User: The target is the Rap1a immunity protein domain-containing protein from Bosea sp. 124.

Target sequence: MSVFRANTIALYLPLYFLGALVIANDVSAQTLTAGVVMEKMEAGDRYTYVAGIVEGLAHARFVKDNKDTQGRACIYTWFYDDKATLPKIYAAFEKYPGTLPGAVVGALAATKCGV

Starting binder: MSLFEALREFKRKSSSEERAGVYAVLGIASAGADNGNVEAAKEFLEEIKEALDASGDDSESAEMMRIAADALSTSSEEEYEEAVEKRLQAVLEA

Structure prediction before any mutation:
């Protein structure tokens, strides 16, 4: 445990950041959200980024299921074999532009394939 | 040169096809961070790095993919989440 033990960090209390919150909203830097993925990524990059999210979800499901392949296979079939899935993901990114992209895809996969 | 600068330079000079593996790695990282599965994501990224090492693929695409996977899989959970939220996201935006 190093510098600035937990209580010291609390001394940076945000209660006096009310004006800073307004200023922070004006800062140009943006979190990589679903809306930014749709606005800023070229189509090919967007596809491979989303496919990477799906691969990560599928692997996490495989680990959680103690290497049972059924849930992982459901996620793969949902994404790669159903041509409607990618447009649904992109539509969800546009509908919820302030959300994290991996959370949006994760929720859609869970709707289809459970958890 | 930092991972962030290396990835930005690579994005600037590469085609979408050449950088697909790097974007996939970053997607895997986001899946972990965004769903509370960082440990599983790091395990997967380490497996990808090891597969790339064994493949003998010397392309710049494979090298960048390996570098990104190694940096993310060997980071602390806090470093991983910061990288996904701030540093790698900036590369993906640019």
């Amino acid at each position: 445990m190093s510098v600035f033990r937990a209580n010291t960090i609390a001394l940076y209390l945000p209660l006096y950041f009310l004006g800073a919150l307004v200023i922070a909203n004006d800062v140009s830097a943006q979190t990589l959200t679903a809306g930014v993925v749709m606005e800023k990524m070229e189509a090919g990059d967007r596809y491979t980024y989303v496919a990477g999210i799906v691969e990560g979800l599928a692997h996490a499901r495989f680990v959680k299921d103690n290497k049972d392949t059924q849930g992982r296979a459901c996620i793969y079939t949902w994404f790669y074999d159903d041509k409607a899935t990618l447009p649904k993901i992109y539509a969800a990114f546009e509908k919820y532009p302030g959300t994290l992209p991996g959370a949006v895809v994760g929720a859609l996969a869970a709707t289809k394939c459970g958890v | 040169m930092s991972l962030f600068e290396a990835l930005r330079e690579f994005k600037r000079k590469s085609s979408s096809e050449e950088r697909a593996g790097v974007y996939a790695v970053l997607g895997i990282a986001s899946a972990g961070a965004d769903n509370g599965n960082v440990e599983a994501a790091k395990e997967f990224l380490e497996e990808i790095k090891e597969a790339l090492d064994a493949s003998g693929d010397d392309s710049e695409s494979a090298e960048m993919m390996r570098i990104a996977a190694d940096a993310l899989s060997t980071s602390s959970e806090e470093e991983y989440e910061e990288a996904v939220e701030k540093r790698l996201q900036a590369v993906l935006e640019a």

All structures and binding effects here are computed predictions, not experimental measurements.

What do the binder replacements p.Asn35Leu, p.Glu43Leu and p.Leu92Asp do? On the target, Asn35 hydrogen-bonds to the Gly102 backbone and Glu43 to His59, while Leu92 rests against Leu32 and Met41.

Model: Predicted binding is much weaker than for the starting binder, which remains the reference. The pose shifts: Leu35 meets target Leu57 and Gly102 without the hydrogen bond, Leu43 has no steady partner, and Asp92 grazes target Lys40. Losing that bond and putting charge beside a hydrophobic patch may both hurt.

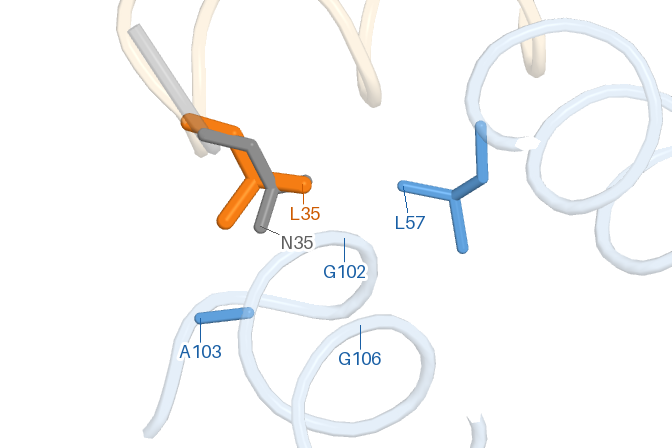
The p.Asn35Leu replacement, old side chain gray and new orange, with target Leu57 and Gly102 in blue. In every panel, a dashed line is a polar contact in that particular model; the description keeps to bonds found in a majority of the models.

User: What about p.Tyr23Arg, p.Asp34Lys and p.Phe44Thr? Tyr23 contacts target Met41, Asp45, Thr48 and Tyr49. Asp34 touches target Leu100, Gly102 and Ala103, hydrogen-bonding to Gly102's backbone. Phe44 meets target Glu55 and His59.

Model: This mutant has far weaker predicted binding. No reliable pose emerges, so contacts cannot explain it, though two new positive charges and two lost aromatic rings plausibly disrupt packing.

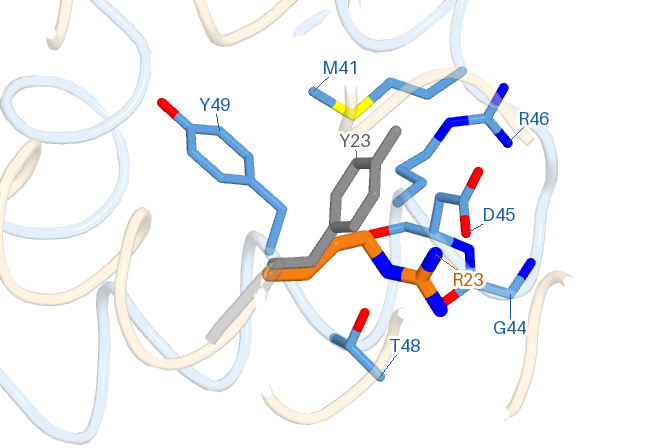
The p.Tyr23Arg mutant overlaid on the reference pose, near target Met41, Asp45 and Tyr49.

User: And p.Asp34Asn, p.Glu43Phe and p.Leu92Ser, whose original residues contact target Gly102, His59 and Leu32, respectively?

Model: Predicted binding is essentially unchanged, so the reference stays. Asn34 keeps aspartate's contacts, suggesting the charge is dispensable. Phe43 and Ser92 only brush their partners, while binder Glu85 gains a possibly compensating hydrogen bond to target Leu32's backbone.

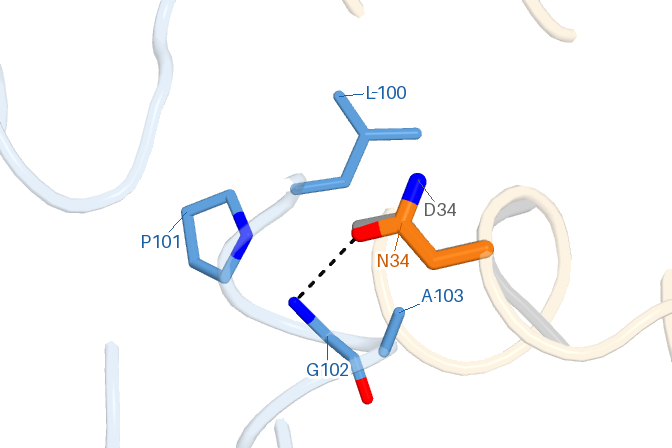
The p.Asp34Asn replacement beside target Leu100, Gly102 and Ala103.

User: How do p.Glu43Tyr and p.Glu93Arg fare? Glu43 bonds to target His59, and Glu93 grazes target Lys40.

Model: They leave predicted binding about the same and are not kept. Tyr43 skims target His59, and Arg93 has no lasting contact. Binder Ser16 loses its hydrogen bonds to target Asp45, while Phe10 reaches target Thr48 and Ala51. The His59 bond appears optional.

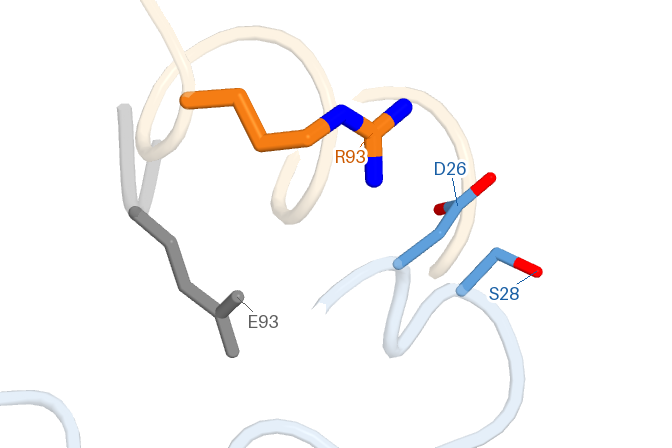
The p.Glu93Arg replacement near target Asp26 and Ser28, with the reference overlaid on the new pose.

User: What happens with p.Gly27Ala, p.Ile28Val and p.Glu43Asp? Gly27 lightly touches target Tyr49, Gly52 and Ile53. Ile28 lies against target Gly52 and Gly56, with a backbone-to-backbone hydrogen bond to Gly52. Glu43 bonds to target His59.

Model: Binding is predicted to be much weaker. Ala27 presses against glycine's former neighbors, the pose shifts, and Val28 loses the backbone bond, although Asp43 keeps its own bond. The added methyl at position 27 may wedge the helices apart, but this mutant does not isolate it.

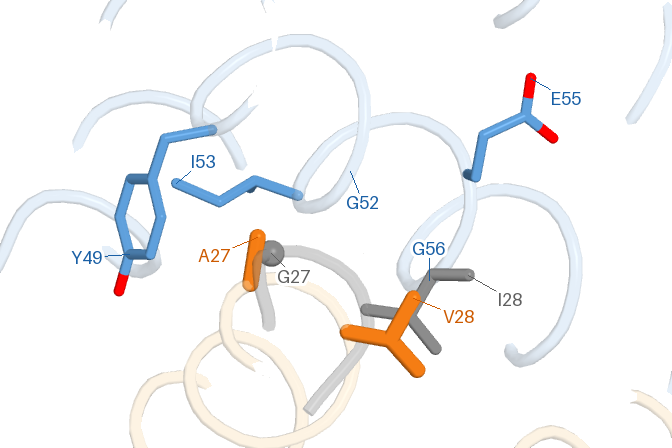
The p.Ile28Val and p.Gly27Ala replacements facing target Tyr49, Gly52, Ile53 and Gly56.

User: And p.Ala20Leu with p.Glu93Ile? Ala20 sits against target Thr48, and Glu93 brushes target Lys40.

Model: Predicted binding is weaker. Leu20 still meets Thr48, Ile93 has no steady partner, and binder Ser16 and Arg19 lose contacts with target Asp45. Leucine may be too bulky here.

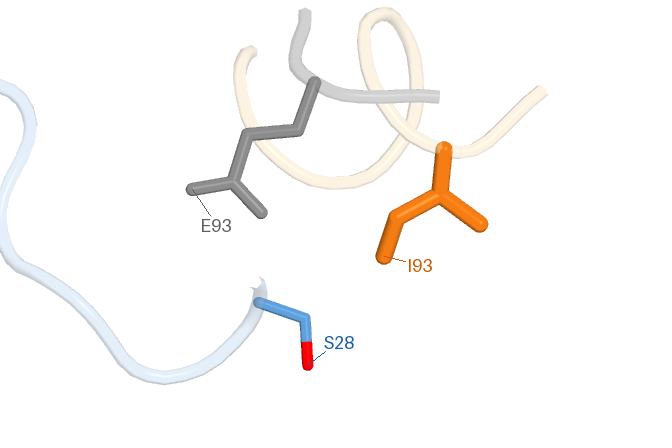
The p.Glu93Ile replacement near target Ser28, with the reference overlaid on the new pose.

User: What about p.Ile28Val with p.Ile67Ala? Ile28 contacts target Gly52 and Gly56, while Ile67 has no consistent target contact.

Model: Predicted binding is stronger, and this mutant becomes the reference. Val28 preserves the packing and backbone bond. Binder Phe10 gains target Thr48 and Ala51, and Glu85 gains target Thr31, while Ser16's bonds to target Asp45 and Arg19's salt bridge to target Glu42 disappear. The helices may settle differently, but neither replacement can be credited alone.

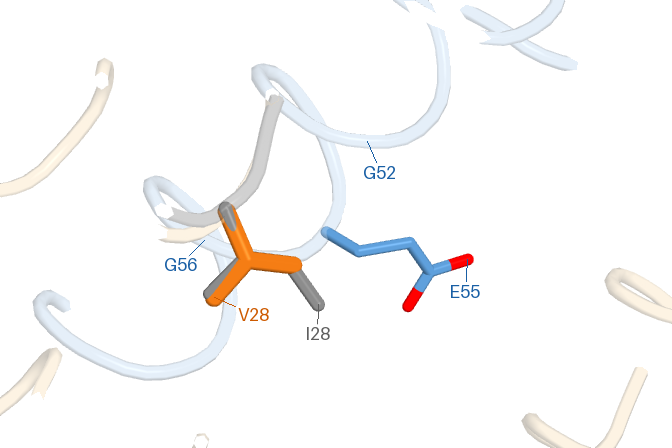
The p.Ile28Val replacement beside target Gly52, Glu55 and Gly56.

User: What comes of p.Leu26Ile, p.Gly27Trp and p.Gln89Phe? Leu26 and Gly27 both graze target Tyr49. Gln89 touches target Ala29 and Gln30, hydrogen-bonding to the latter's backbone.

Model: Much weaker binding is predicted. There is no trustworthy pose to inspect, but tryptophan probably cannot fit where glycine approaches the target helix, consistent with the Ala27 mutant.

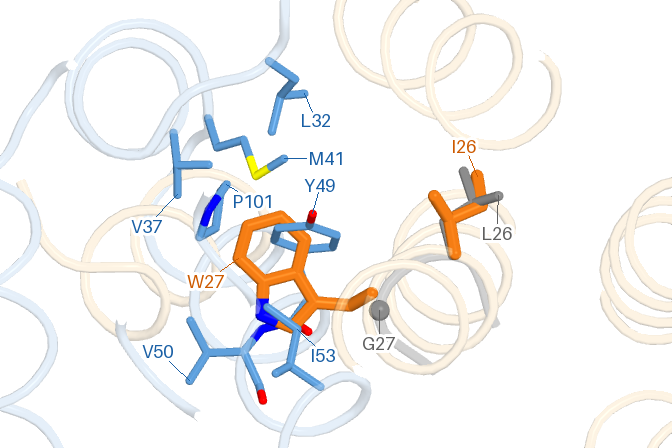
The p.Gly27Trp and p.Leu26Ile replacements overlaid on the reference pose, near target Tyr49 and Ile53.

User: And p.Tyr23Met with p.Val28Ile? Tyr23 spans target Met41, Asp45, Thr48 and Tyr49, while Val28 meets target Gly52 and Gly56.

Model: Predicted binding holds level, so the reference stands. Both new residues keep those contacts despite a shifted pose. Methionine's long, uncharged side chain apparently covers much the same surface as tyrosine.

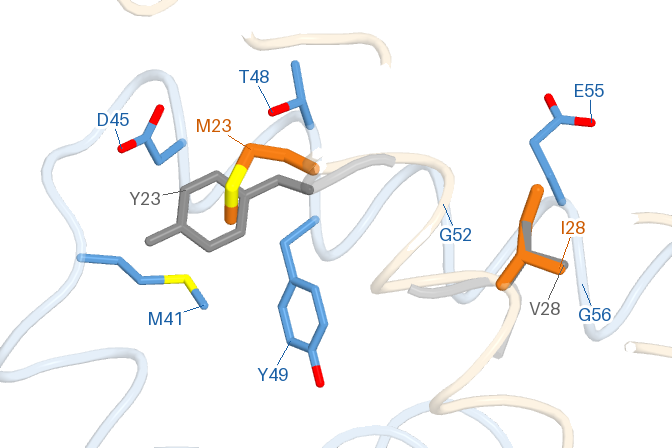
The p.Tyr23Met and p.Val28Ile replacements with target Met41, Tyr49, Gly52 and Gly56.

User: How about p.Ser30Ala, p.Asn35Phe and p.Ala40Ile? Ser30 hydrogen-bonds to target Tyr49 and Asn35 to target Gly102, while Ala40 touches target Ala60.

Model: Together they give weaker predicted binding. Both hydrogen bonds vanish, though Phe35 meets target Leu57 and Gly106, and Ile40 adds target Val63 and Lys64. The extra packing seemingly fails to repay the lost polar contacts.

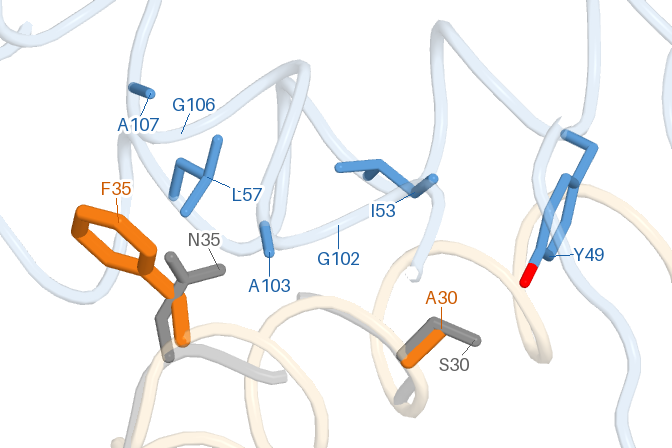
The p.Asn35Phe and p.Ser30Ala replacements with target Tyr49, Leu57, Gly102 and Gly106.

User: What if p.Ser30Ala accompanies p.Phe44Val? Ser30 bonds to target Tyr49, and Phe44 covers target Glu55, Gly56 and His59.

Model: Predicted binding again comes out weaker. Ala30 touches Tyr49 without bonding, and Val44 retains only His59. The missing serine hydroxyl is a shared suspect, although reduced packing at position 44 could contribute.

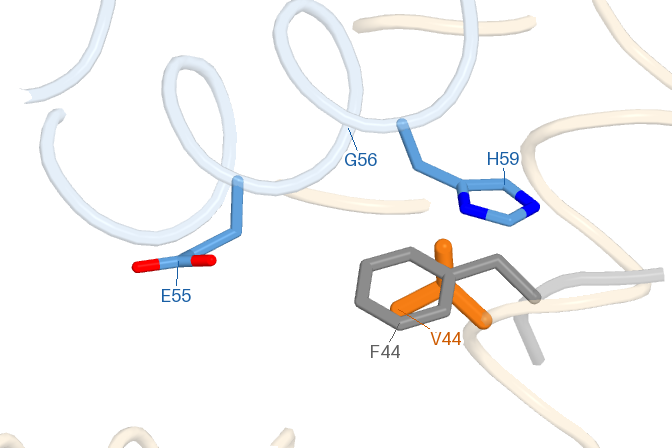
The p.Phe44Val replacement beside target Glu55, Gly56 and His59.

User: And p.Lys13Arg, p.Ser14Val and p.Ser15Glu? Lys13 leans on target Tyr47, while Ser14 and Ser15 hydrogen-bond to target Asp45 and Glu42, respectively.

Model: Predicted binding is comparable, and the reference stays. Arg13 keeps Tyr47, Val14 grazes target Thr48, and Glu15 lacks a stable partner. These loop hydrogen bonds seem to contribute little.

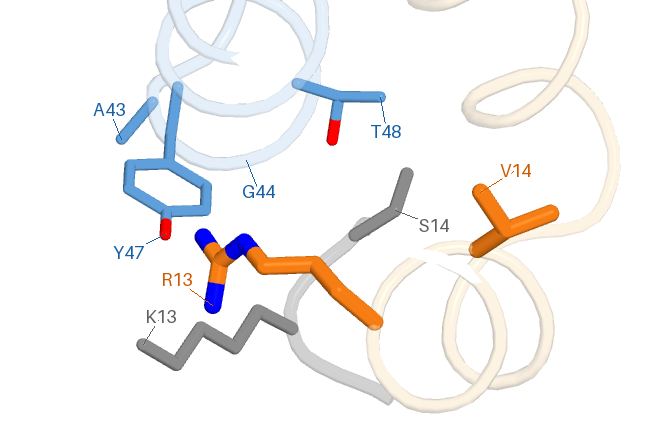
The p.Lys13Arg and p.Ser14Val replacements near target Tyr47 and Thr48, with the reference overlaid on the new pose.

User: What do p.Phe10Tyr and p.Ala20Val do? Phe10 contacts target Tyr47, Thr48 and Ala51, and Ala20 just reaches Thr48.

Model: They make little difference to predicted binding, and neither is kept. Tyr10 retains only Tyr47, while Val20 sits more firmly against Thr48, perhaps offsetting the loss.

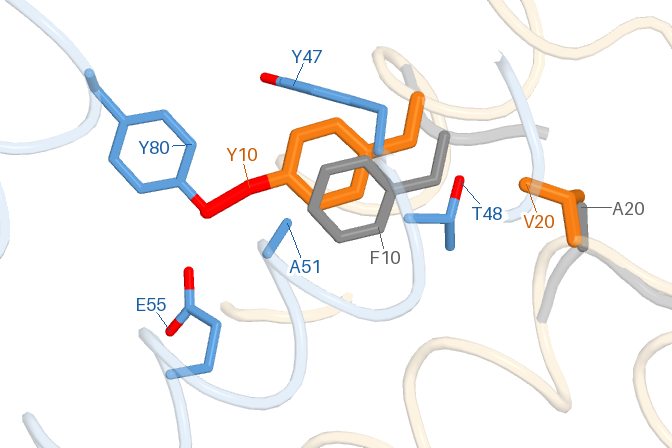
The p.Phe10Tyr and p.Ala20Val replacements with target Tyr47, Thr48 and Ala51.

User: How about p.Asp34Gln with p.Glu85Asn? Asp34 touches target Leu100, Gly102 and Ala103, and Glu85 touches target Thr31 and Leu32. They bond to the backbones of Gly102 and Leu32, respectively.

Model: Predicted binding is similar, leaving the reference in place. Gln34 loses Ala103 but keeps the Gly102 bond, and Asn85 bonds to Thr31 instead. Both amides appear to be adequate substitutes.

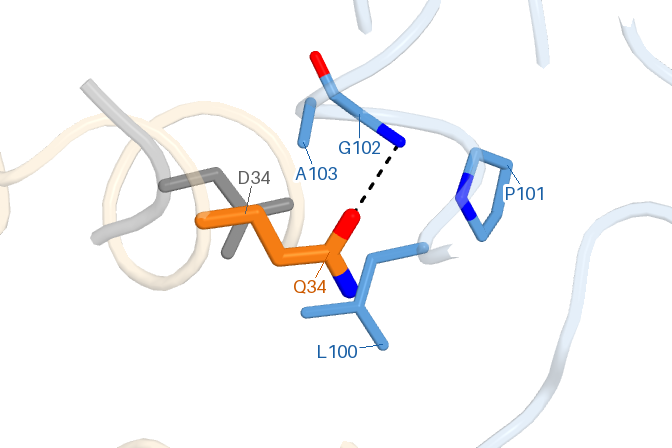
The p.Asp34Gln replacement near target Leu100, Gly102 and Ala103.

User: And p.Asp34Gln with p.Phe44Arg? Asp34 bonds to target Gly102, and Phe44 covers target Glu55, Gly56 and His59.

Model: No appreciable change in binding is predicted, so the reference remains. Gln34 keeps its bond, while Arg44 rests against His59 and forms a salt bridge with Glu55. That charge pairing may compensate for the lost ring.

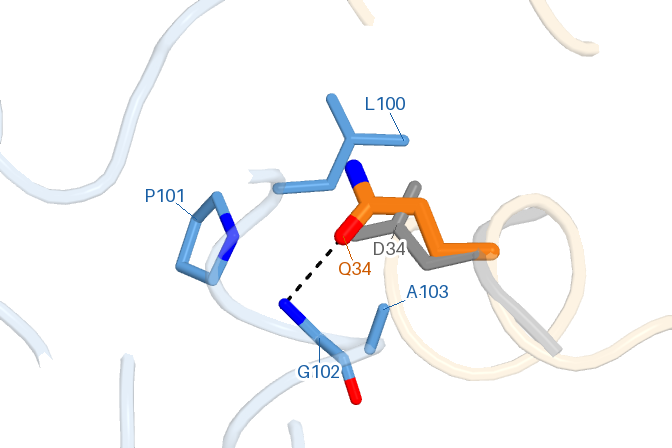
The p.Asp34Gln replacement alongside target Leu100 through Ala103.

User: What about p.Ala24Ile, p.Asp34Gln and p.Phe44Arg together? Ala24 only brushes target Thr48 and Gly52, while Asp34 and Phe44 have the contacts just described.

Model: This mutant has stronger predicted binding and becomes the reference. Ile24 settles against Gly52, Gln34 and Arg44 behave as before, and binder Ser16 and Arg19 regain polar contacts with target Asp45 and Glu42. Only p.Ala24Ile distinguishes it from the preceding mutant, so it accounts for the gain in this background, probably by filling space over the target glycine.

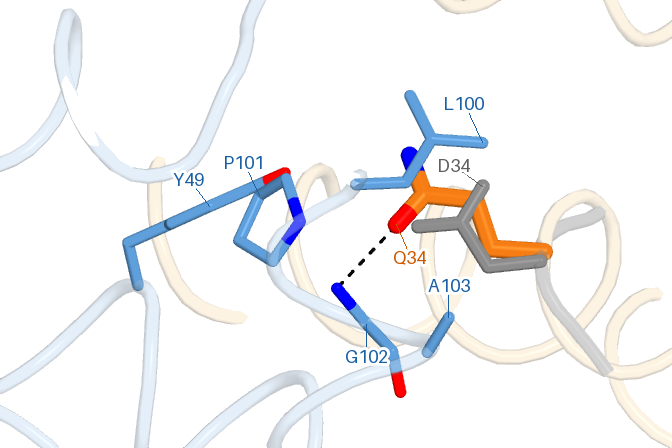
The p.Asp34Gln replacement with target Tyr49, Leu100 and Gly102.

User: Which design is best overall?

Model: The predictions favor this reference, carrying p.Ala24Ile, p.Ile28Val, p.Asp34Gln, p.Phe44Arg and p.Ile67Ala. Its interface is confidently modelled, and its predicted binding is stronger than the starting binder's.

Final sequence: MSLFEALREFKRKSSSEERAGVYIVLGVASAGAQNGNVEAAKERLEEIKEALDASGDDSESAEMMRAAADALSTSSEEEYEEAVEKRLQAVLEA

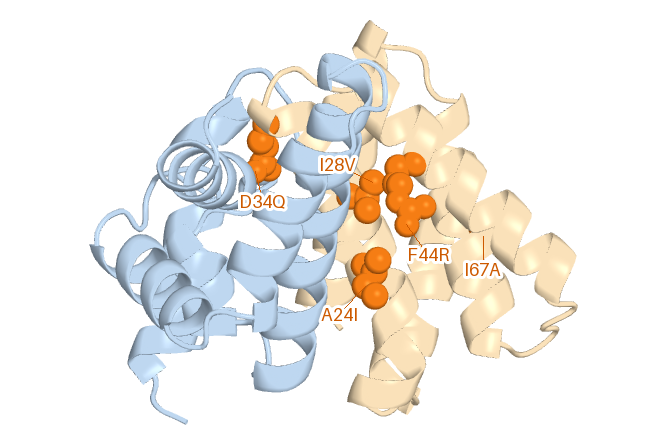
The final complex, target pale blue and binder pale orange, with side chains that differ from the start as orange spheres.

User: What does this target want from a binder?

Model: The predictions favor a binder helix lying close against target Tyr49, Gly52 and Gly56. It carries tyrosine or methionine at 23, isoleucine at 24, glycine at 27, and valine or isoleucine at 28. They also favor hydrogen bonds from Ser30 to target Tyr49, and from Asn35 and an aspartate, asparagine or glutamine at 34 to target Gly102's backbone. Binder position 44 accepts phenylalanine or arginine beside target Glu55 and His59, while 13 to 15 and 43 look tolerant.

They argue against enlarging binder Gly27, replacing Ser30 or Asn35 with hydrophobic residues, shrinking residue 44, or introducing Leu20, Arg23, Lys34 or Asp92. Those cautions come from combined replacements, so each remains an inference.